A helical minibinder against a Dictyostelia glutaredoxin

The target was a glutaredoxin from Dictyostelia, or possibly one domain of that protein. Its binding site was a mostly helical surface on which a phenylalanine, a leucine and several alanines lay among lysines, glutamates and asparagines.

Target sequence: MIVELYTSSATGMLKIKKDQAALKFLLEAKKIQYIEYDVASDTEKREKMKKSSGVSTLPQLFINDVYAGDYDHLAELEENNEFITLFQNK

Starting binder, 68 residues: SRARERILAEAKPIRRAFPERGKELVDRYESLEARGGEGAEEVAQQISRLLEAYFRFSQVVREALAAV

Here is the predicted structure of the unmutated complex.
């Protein structure tokens, strides 16, 4: 299982900055191993992200190359105890 | 099923509040770093304690669900 998190260190948007921190916080609290890409400095990853999800908003979480959602969606999953199920192998 | 629903309903406010509190602490940490770093280590320790507490909370919920 490969978990990839796309963020930007150069965002000036407060909502994006807060959402990135919160998503990292959830992943760490669930002890999920993940690879983080900073799209401010990695043009190839930024373009792959946009192509794969069809959107340019941040942050974006991918699991085995499948777009799992933005923070608003993932936070709702956590409220319903469903976030952890994204990482469980069936 | 009703016991499971009660456990999830009781956990839900905590699961909703946790990322909001985490966001607040990370914002404070970054602000302190931008102003020279004084006090940032104490906030980092608060972040670490919150992560551990939430991990333990999640384990308690799992154990409660397994018992039903």
């Amino acid at each position: 299982m490969i978990v990839e998190l796309y963020t930007s260190s150069a965002t000036g948007m407060l909502k994006i900055k807060k959402d990135q921190a919160a998503l990292k916080f959830l992943l760490e609290a669930k002890k999920i191993q993940y690879i983080e890409y900073d799209v401010a400095s990695d043009t190839e990853k930024r373009e792959k992200m946009k192509k794969s999800s069809g959107v340019s908003t941040l942050p974006q979480l991918f699991i085995n190359d499948v777009y799992a959602g933005d923070y608003d969606h993932l936070a709702e999953l956590e409220e319903n105890n469903e976030f952890i199920t994204l990482f469980q192998n069936k | 099923s009703r016991a499971r629903e009660r456990i999830l309903a009781e956990a839900k406010p905590i699961r909703r509040a946790f990322p909001e509190r985490g966001k607040e602490l990370v914002d404070r940490y970054e602000s302190l770093e931008a102003r020279g770093g004084e006090g940032a280590e104490e906030v980092a320790q608060q972040i670490s304690r919150l992560l551990e507490a939430y991990f333990r909370f999640s384990q308690v919920v799992r154990e409660a669900l397994a018992a039903v």

All structures and effects on binding described here came from computational prediction, and are best read as plausible estimates rather than measurements.

The starting binder met the site with two helices. On the first, P19, K23 and V26 rested against target L26, A22 and A21 respectively, while K12, R15 and R16 faced the acidic patch at target E78 and E79. On the second, L50, L51 and Y54 together covered target F25 and A29. Each mutant was made from the best design so far, called the baseline, and compared with it.

The mutation D27E left predicted binding essentially where it was. Neither the aspartate nor the glutamate held a lasting contact with the target from this position in the first helix, although binder K23 picked up a contact with target A21. One more methylene behind the same charge apparently mattered little, and the baseline was kept.

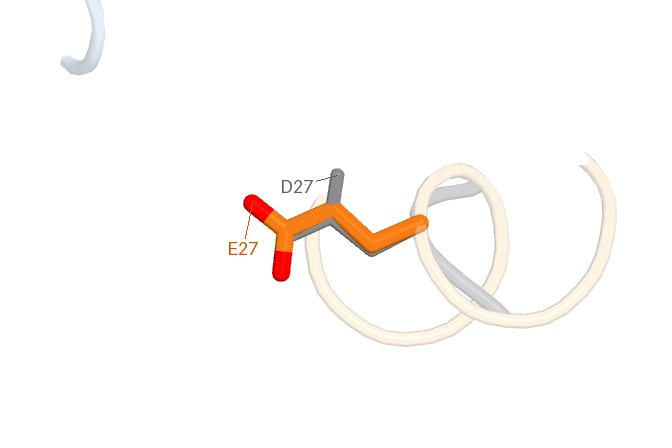
D27E, with the old binder laid onto the new pose, the old side chain gray and the new one orange; target residues, blue in the close-ups, are too distant to be drawn here. In every panel, a dashed line is a polar contact in that particular model; some don't hold up in repeat predictions, and the text doesn't count them.

Introducing K23E lowered predicted binding. In the baseline, this lysine of the first helix lay against target K18 and A22, whereas the mutant could not be placed reliably on the target. A glutamate might seem a natural partner for target K18, but it has less hydrocarbon than lysine and may have brought its charge too near the nonpolar A22. The mutation was dropped.

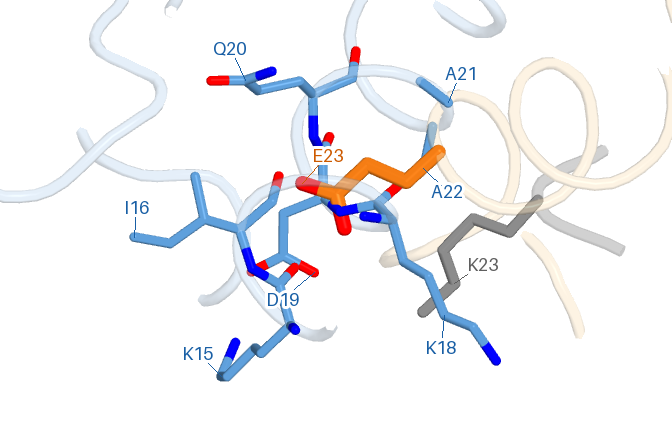
K23E laid onto the baseline pose, with target residues including K18, D19, A21 and A22.

Bearing the K23W substitution, the binder was predicted to bind less strongly. The lysine's contacts with target K18 and A22 gave way to an uncertain binding arrangement. Tryptophan offers ample nonpolar surface, but its rigid double ring may have been too bulky where a flexible chain had fitted. The baseline was unchanged.

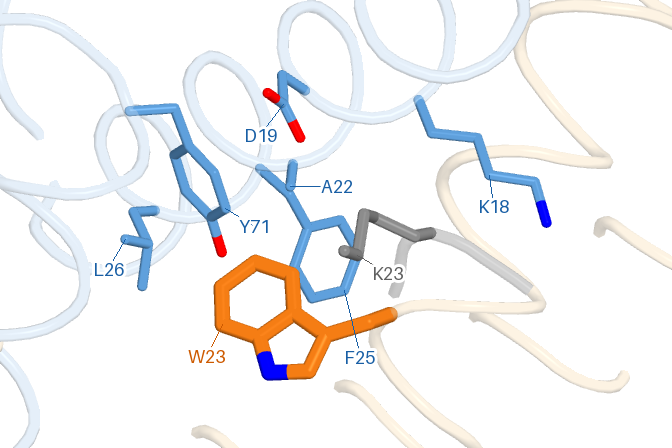
K23W laid onto the baseline pose, with target K18, D19, A22, F25, L26 and Y71.

As a variant of the baseline, Y54H was a weaker binder in the prediction. The tyrosine, on the second helix, both rested on target A29 and formed a hydrogen bond to target E78. With histidine, no dependable complex emerged. The shorter side chain probably could not serve both partners at once, and the tyrosine stayed.

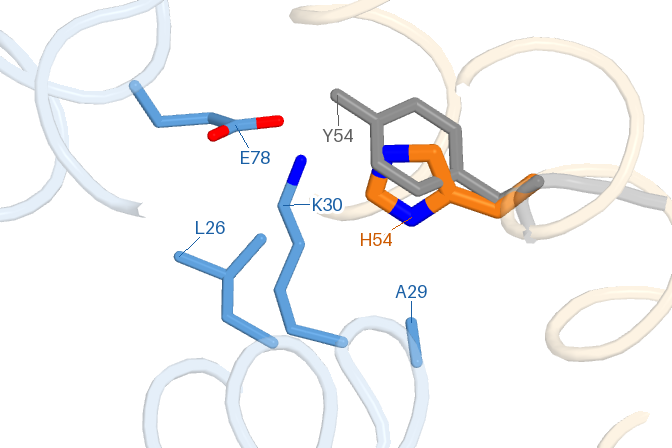
Y54H laid onto the baseline pose, with target L26, A29, K30 and E78.

For predicted binding to the target, L65S was detrimental. The leucine, near the end of the second helix, only grazed target N81, yet the serine mutant had no well-defined position on the target. So faint a contact hardly explains the result. Serine is more polar and a poorer helix former, so the cost may have fallen on the binder's own fold. Leucine was retained.

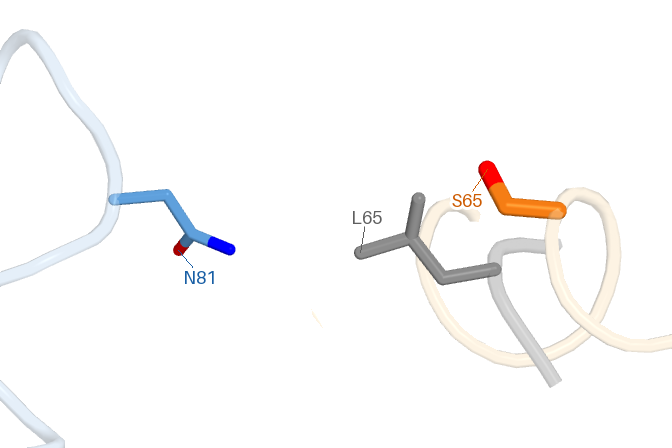
L65S laid onto the baseline pose, with target N81.

When K23F was put into the binder, computed affinity fell. Nothing trustworthy could be said about what replaced the lysine's contacts with target K18 and A22. Phenylalanine thus behaved like tryptophan, which suggested that an aromatic ring fitted poorly against this part of the target helix. The mutant was set aside.

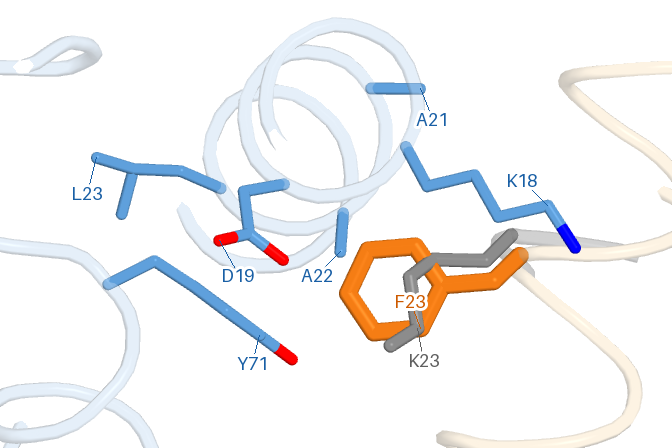
K23F laid onto the baseline pose, with target residues including K18, A21, A22 and Y71.

The mutation G22Q pushed predicted binding downward. The glycine, in the first helix, made only glancing contact with target F25, and the placement of the glutamine mutant was left in doubt. Glycine is often worth replacing in a helix, but here its lack of a side chain may have left room for the target's ring. It remained in the baseline.

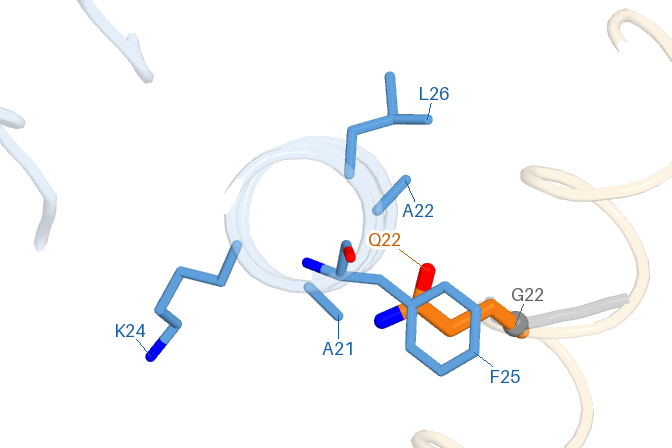
G22Q laid onto the baseline pose, with target A21, A22, K24, F25 and L26.

Introducing E30Q left predicted binding about intact. The glutamate, on the first helix, had formed a salt bridge with target K17, while the neutral glutamine found no regular partner. The hydrogen bond from binder K12 to target N80 also disappeared. These links seemed to contribute little, as is common where water competes for polar groups. The mutation was not adopted.

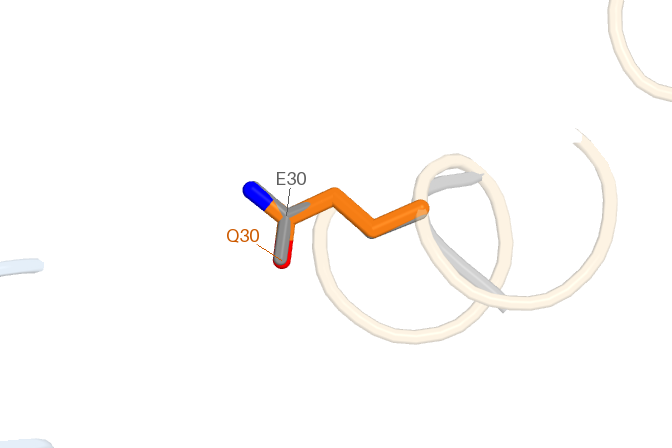
E30Q, with the old binder laid onto the new pose and no target residue near enough to be drawn.

With the G22T substitution, the binder was expected to hold the target less strongly. Where glycine had brushed target F25, threonine gave no settled arrangement of the two proteins. Since both a long side chain and a short, branched one fared worse, lack of space was a plausible common cause. Glycine was again kept.

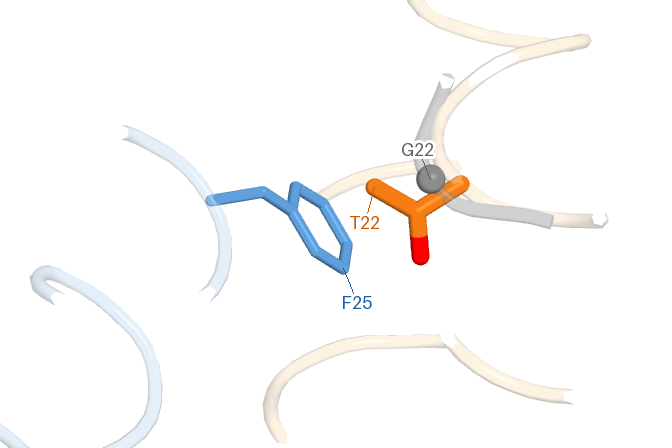
G22T laid onto the baseline pose, with target F25.

Compared with the baseline, P19L was a stronger predicted binder. Proline in the first helix had touched target L26, whereas leucine lay against target F25, as binder V26 now did too. Binder K12 gained a salt bridge with target E79, and binder R15 a hydrogen bond to the backbone of target E78. In exchange, their hydrogen bonds to target N80 and N81 were lost, along with the contact between binder L8 and target N81. Leucine probably covered the aromatic ring better, and it may also have steadied the helix by restoring the backbone hydrogen bond donor that proline lacks. This mutant became the baseline.

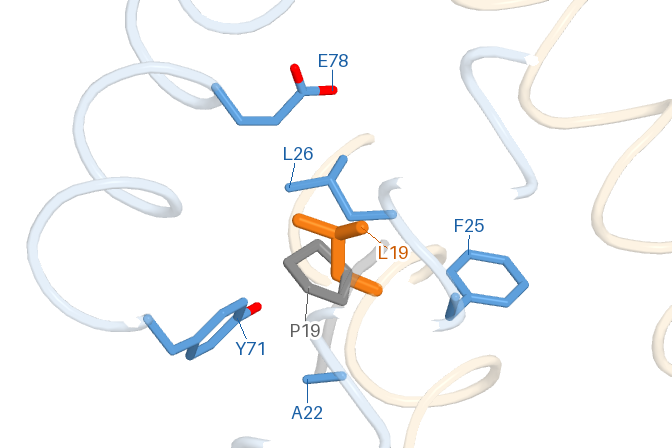
P19L, with target A22, F25, L26, Y71 and E78.

For modelled binding, R4K was neutral. The arginine, early in the first helix, only just reached target N80, and the lysine made no persistent contact. Exchanging one positive side chain for another at the rim apparently disturbed little, and the P19L baseline stood.

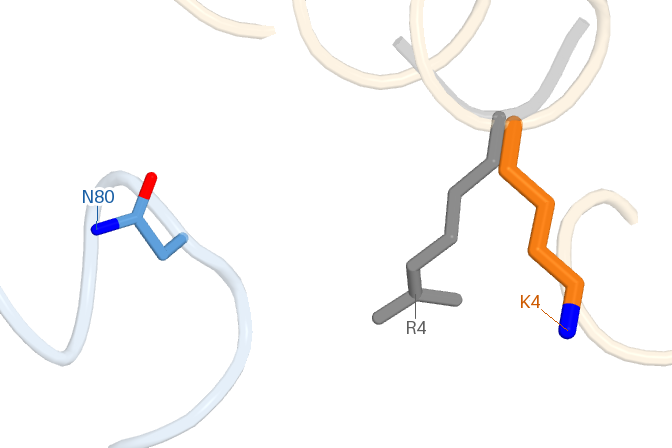
R4K, with target N80.

When S58V was put into the binder, predicted affinity dropped. The serine, on the second helix, had formed a hydrogen bond with target K30, and the valine mutant could not be positioned with confidence. Valine has no hydroxyl and branches close to the backbone, so either the missing bond or the added bulk could have been responsible. Serine was retained.

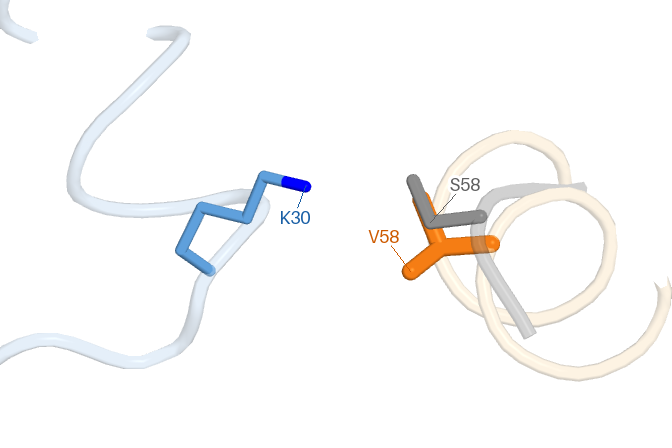
S58V, with target K30.

The mutation F55R pushed predicted binding sharply upward. Phenylalanine on the second helix had simply leaned on K31, in a target loop. Arginine kept that contact, added one with target A29, and formed hydrogen bonds to the backbone of target E28 and A29. Carbonyl oxygens near the end of a helix often lack partners and suit a positive donor, which probably outweighed the nearby like charge of target K31.

Elsewhere, binder D27 gained a salt bridge with target K18, binder E30 a contact with target K24, and binder S31 a hydrogen bond to target K17. The hydrogen bond from binder S58 to target K30 was lost, so it appeared dispensable in this setting. F55R joined P19L in the baseline.

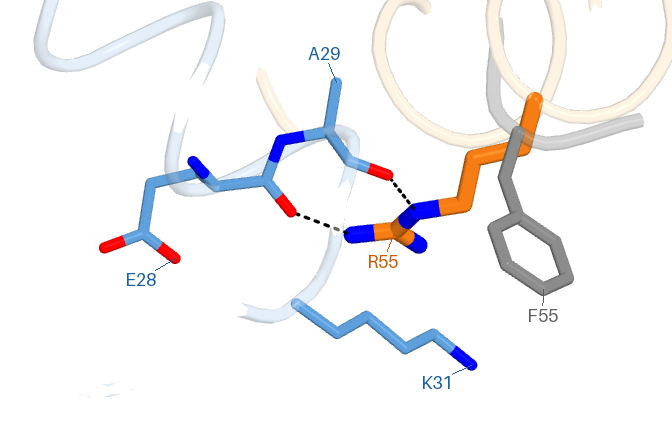
F55R, with target E28, A29 and K31.

Introducing L51V greatly lowered predicted binding. From the second helix, valine touched the same target residues as leucine had, F25, E28 and A29, so the local partners alone did not explain the fall. Farther away, binder K12 and D27 lost their salt bridges with target E79 and K18, and binder S31 its hydrogen bond to target K17. The shorter, branched valine may have filled the space less well and shifted the seating of the whole binder. The mutation was rejected.

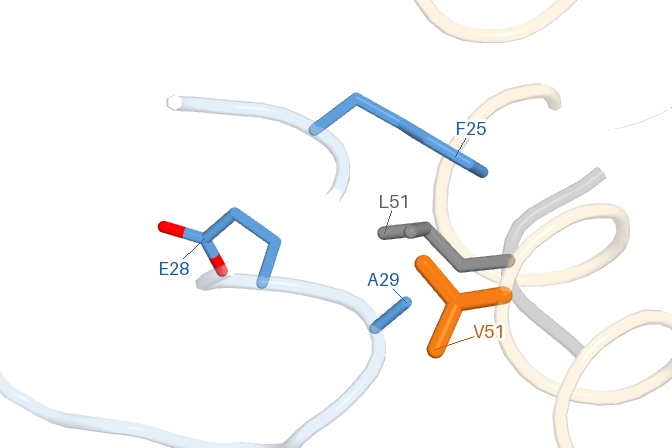
L51V, with target F25, E28 and A29.

Bearing K23A, the binder was predicted to bind more strongly. Lysine had lain against target K18 and A22, while alanine sat against target A21 and A22. Binder L19 now also reached target L26, and binder V26 reached target K24, although the links from binder D27 to target K18 and from binder S31 to target K17 were lost.

A methyl group facing two alanines probably allowed a closer fit, and it removed a positive charge from beside target K18. A preference for a small, uncharged side chain would also account for the results with glutamate, tryptophan and phenylalanine, though those were tested on an earlier baseline. K23A was carried forward.

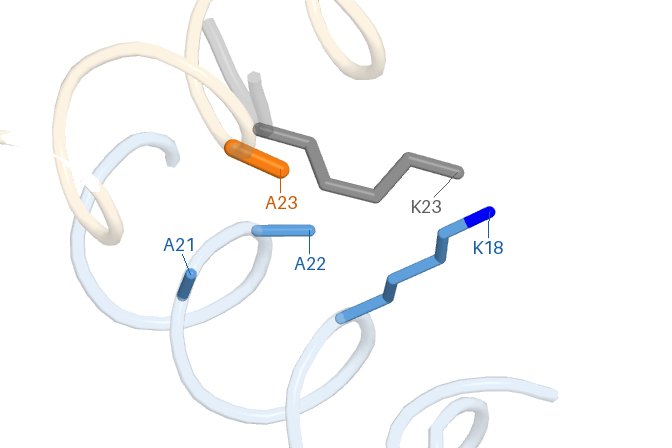
K23A, with target K18, A21 and A22.

As a variant of this baseline, L51K was predicted to be about equally effective. Lysine preserved the leucine's contacts with target F25, E28 and A29 and added a salt bridge with E28, while binder Y54 traded packing against target A29 for packing against target E78. The long hydrocarbon stem of lysine presumably stood in for leucine as valine could not, but the extra charge pair brought no evident net gain. Leucine stayed.

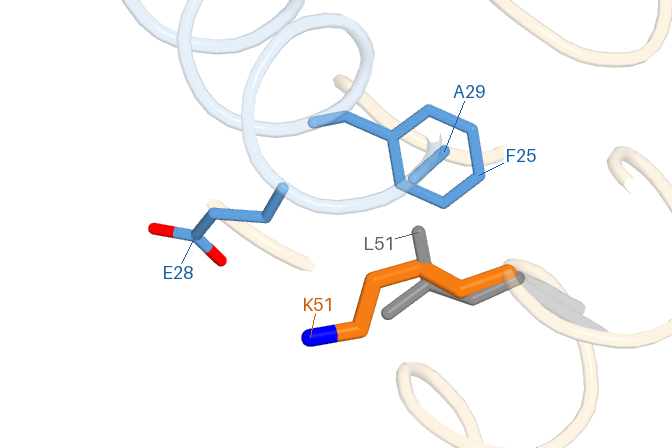
L51K, with target F25, E28 and A29.

The best design overall carried P19L, K23A and F55R. It was predicted to bind far better than the starting binder, and its interface was modelled with confidence.

Final sequence: SRARERILAEAKPIRRAFLERGAELVDRYESLEARGGEGAEEVAQQISRLLEAYRRFSQVVREALAAV

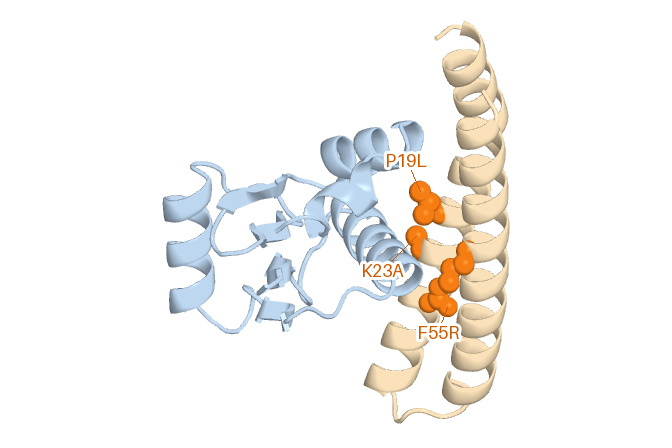
The whole final complex, with the target pale blue, the binder pale orange and the side chains of P19L, K23A and F55R as orange spheres.

Taken together, the predictions favored a binder that surrounded target F25 with nonpolar surface, supplied in the final design by binder L19, V26, L50, L51 and Y54. Binder position 19 did better with leucine than with proline. Position 51 seemed to need reach, which leucine or lysine provided, and position 54 was better served by tyrosine, with its hydrogen bond to target E78, than by histidine. Positions 22 and 23 did best with small residues, glycine and alanine.

Around this center, the largest predicted gain came from arginine at binder position 55, which donated hydrogen bonds to the backbone of target E28 and A29. Binder K12 and R15 paired with target E79 and E78, and binder D27 and E30 with target K17 and K24, although removing a salt bridge at position 30 or adding one at 51 made little difference when tried. The predictions disfavored aromatic rings or glutamate at binder position 23, larger residues at 22, valine at 51 or 58, and serine in place of leucine at 65.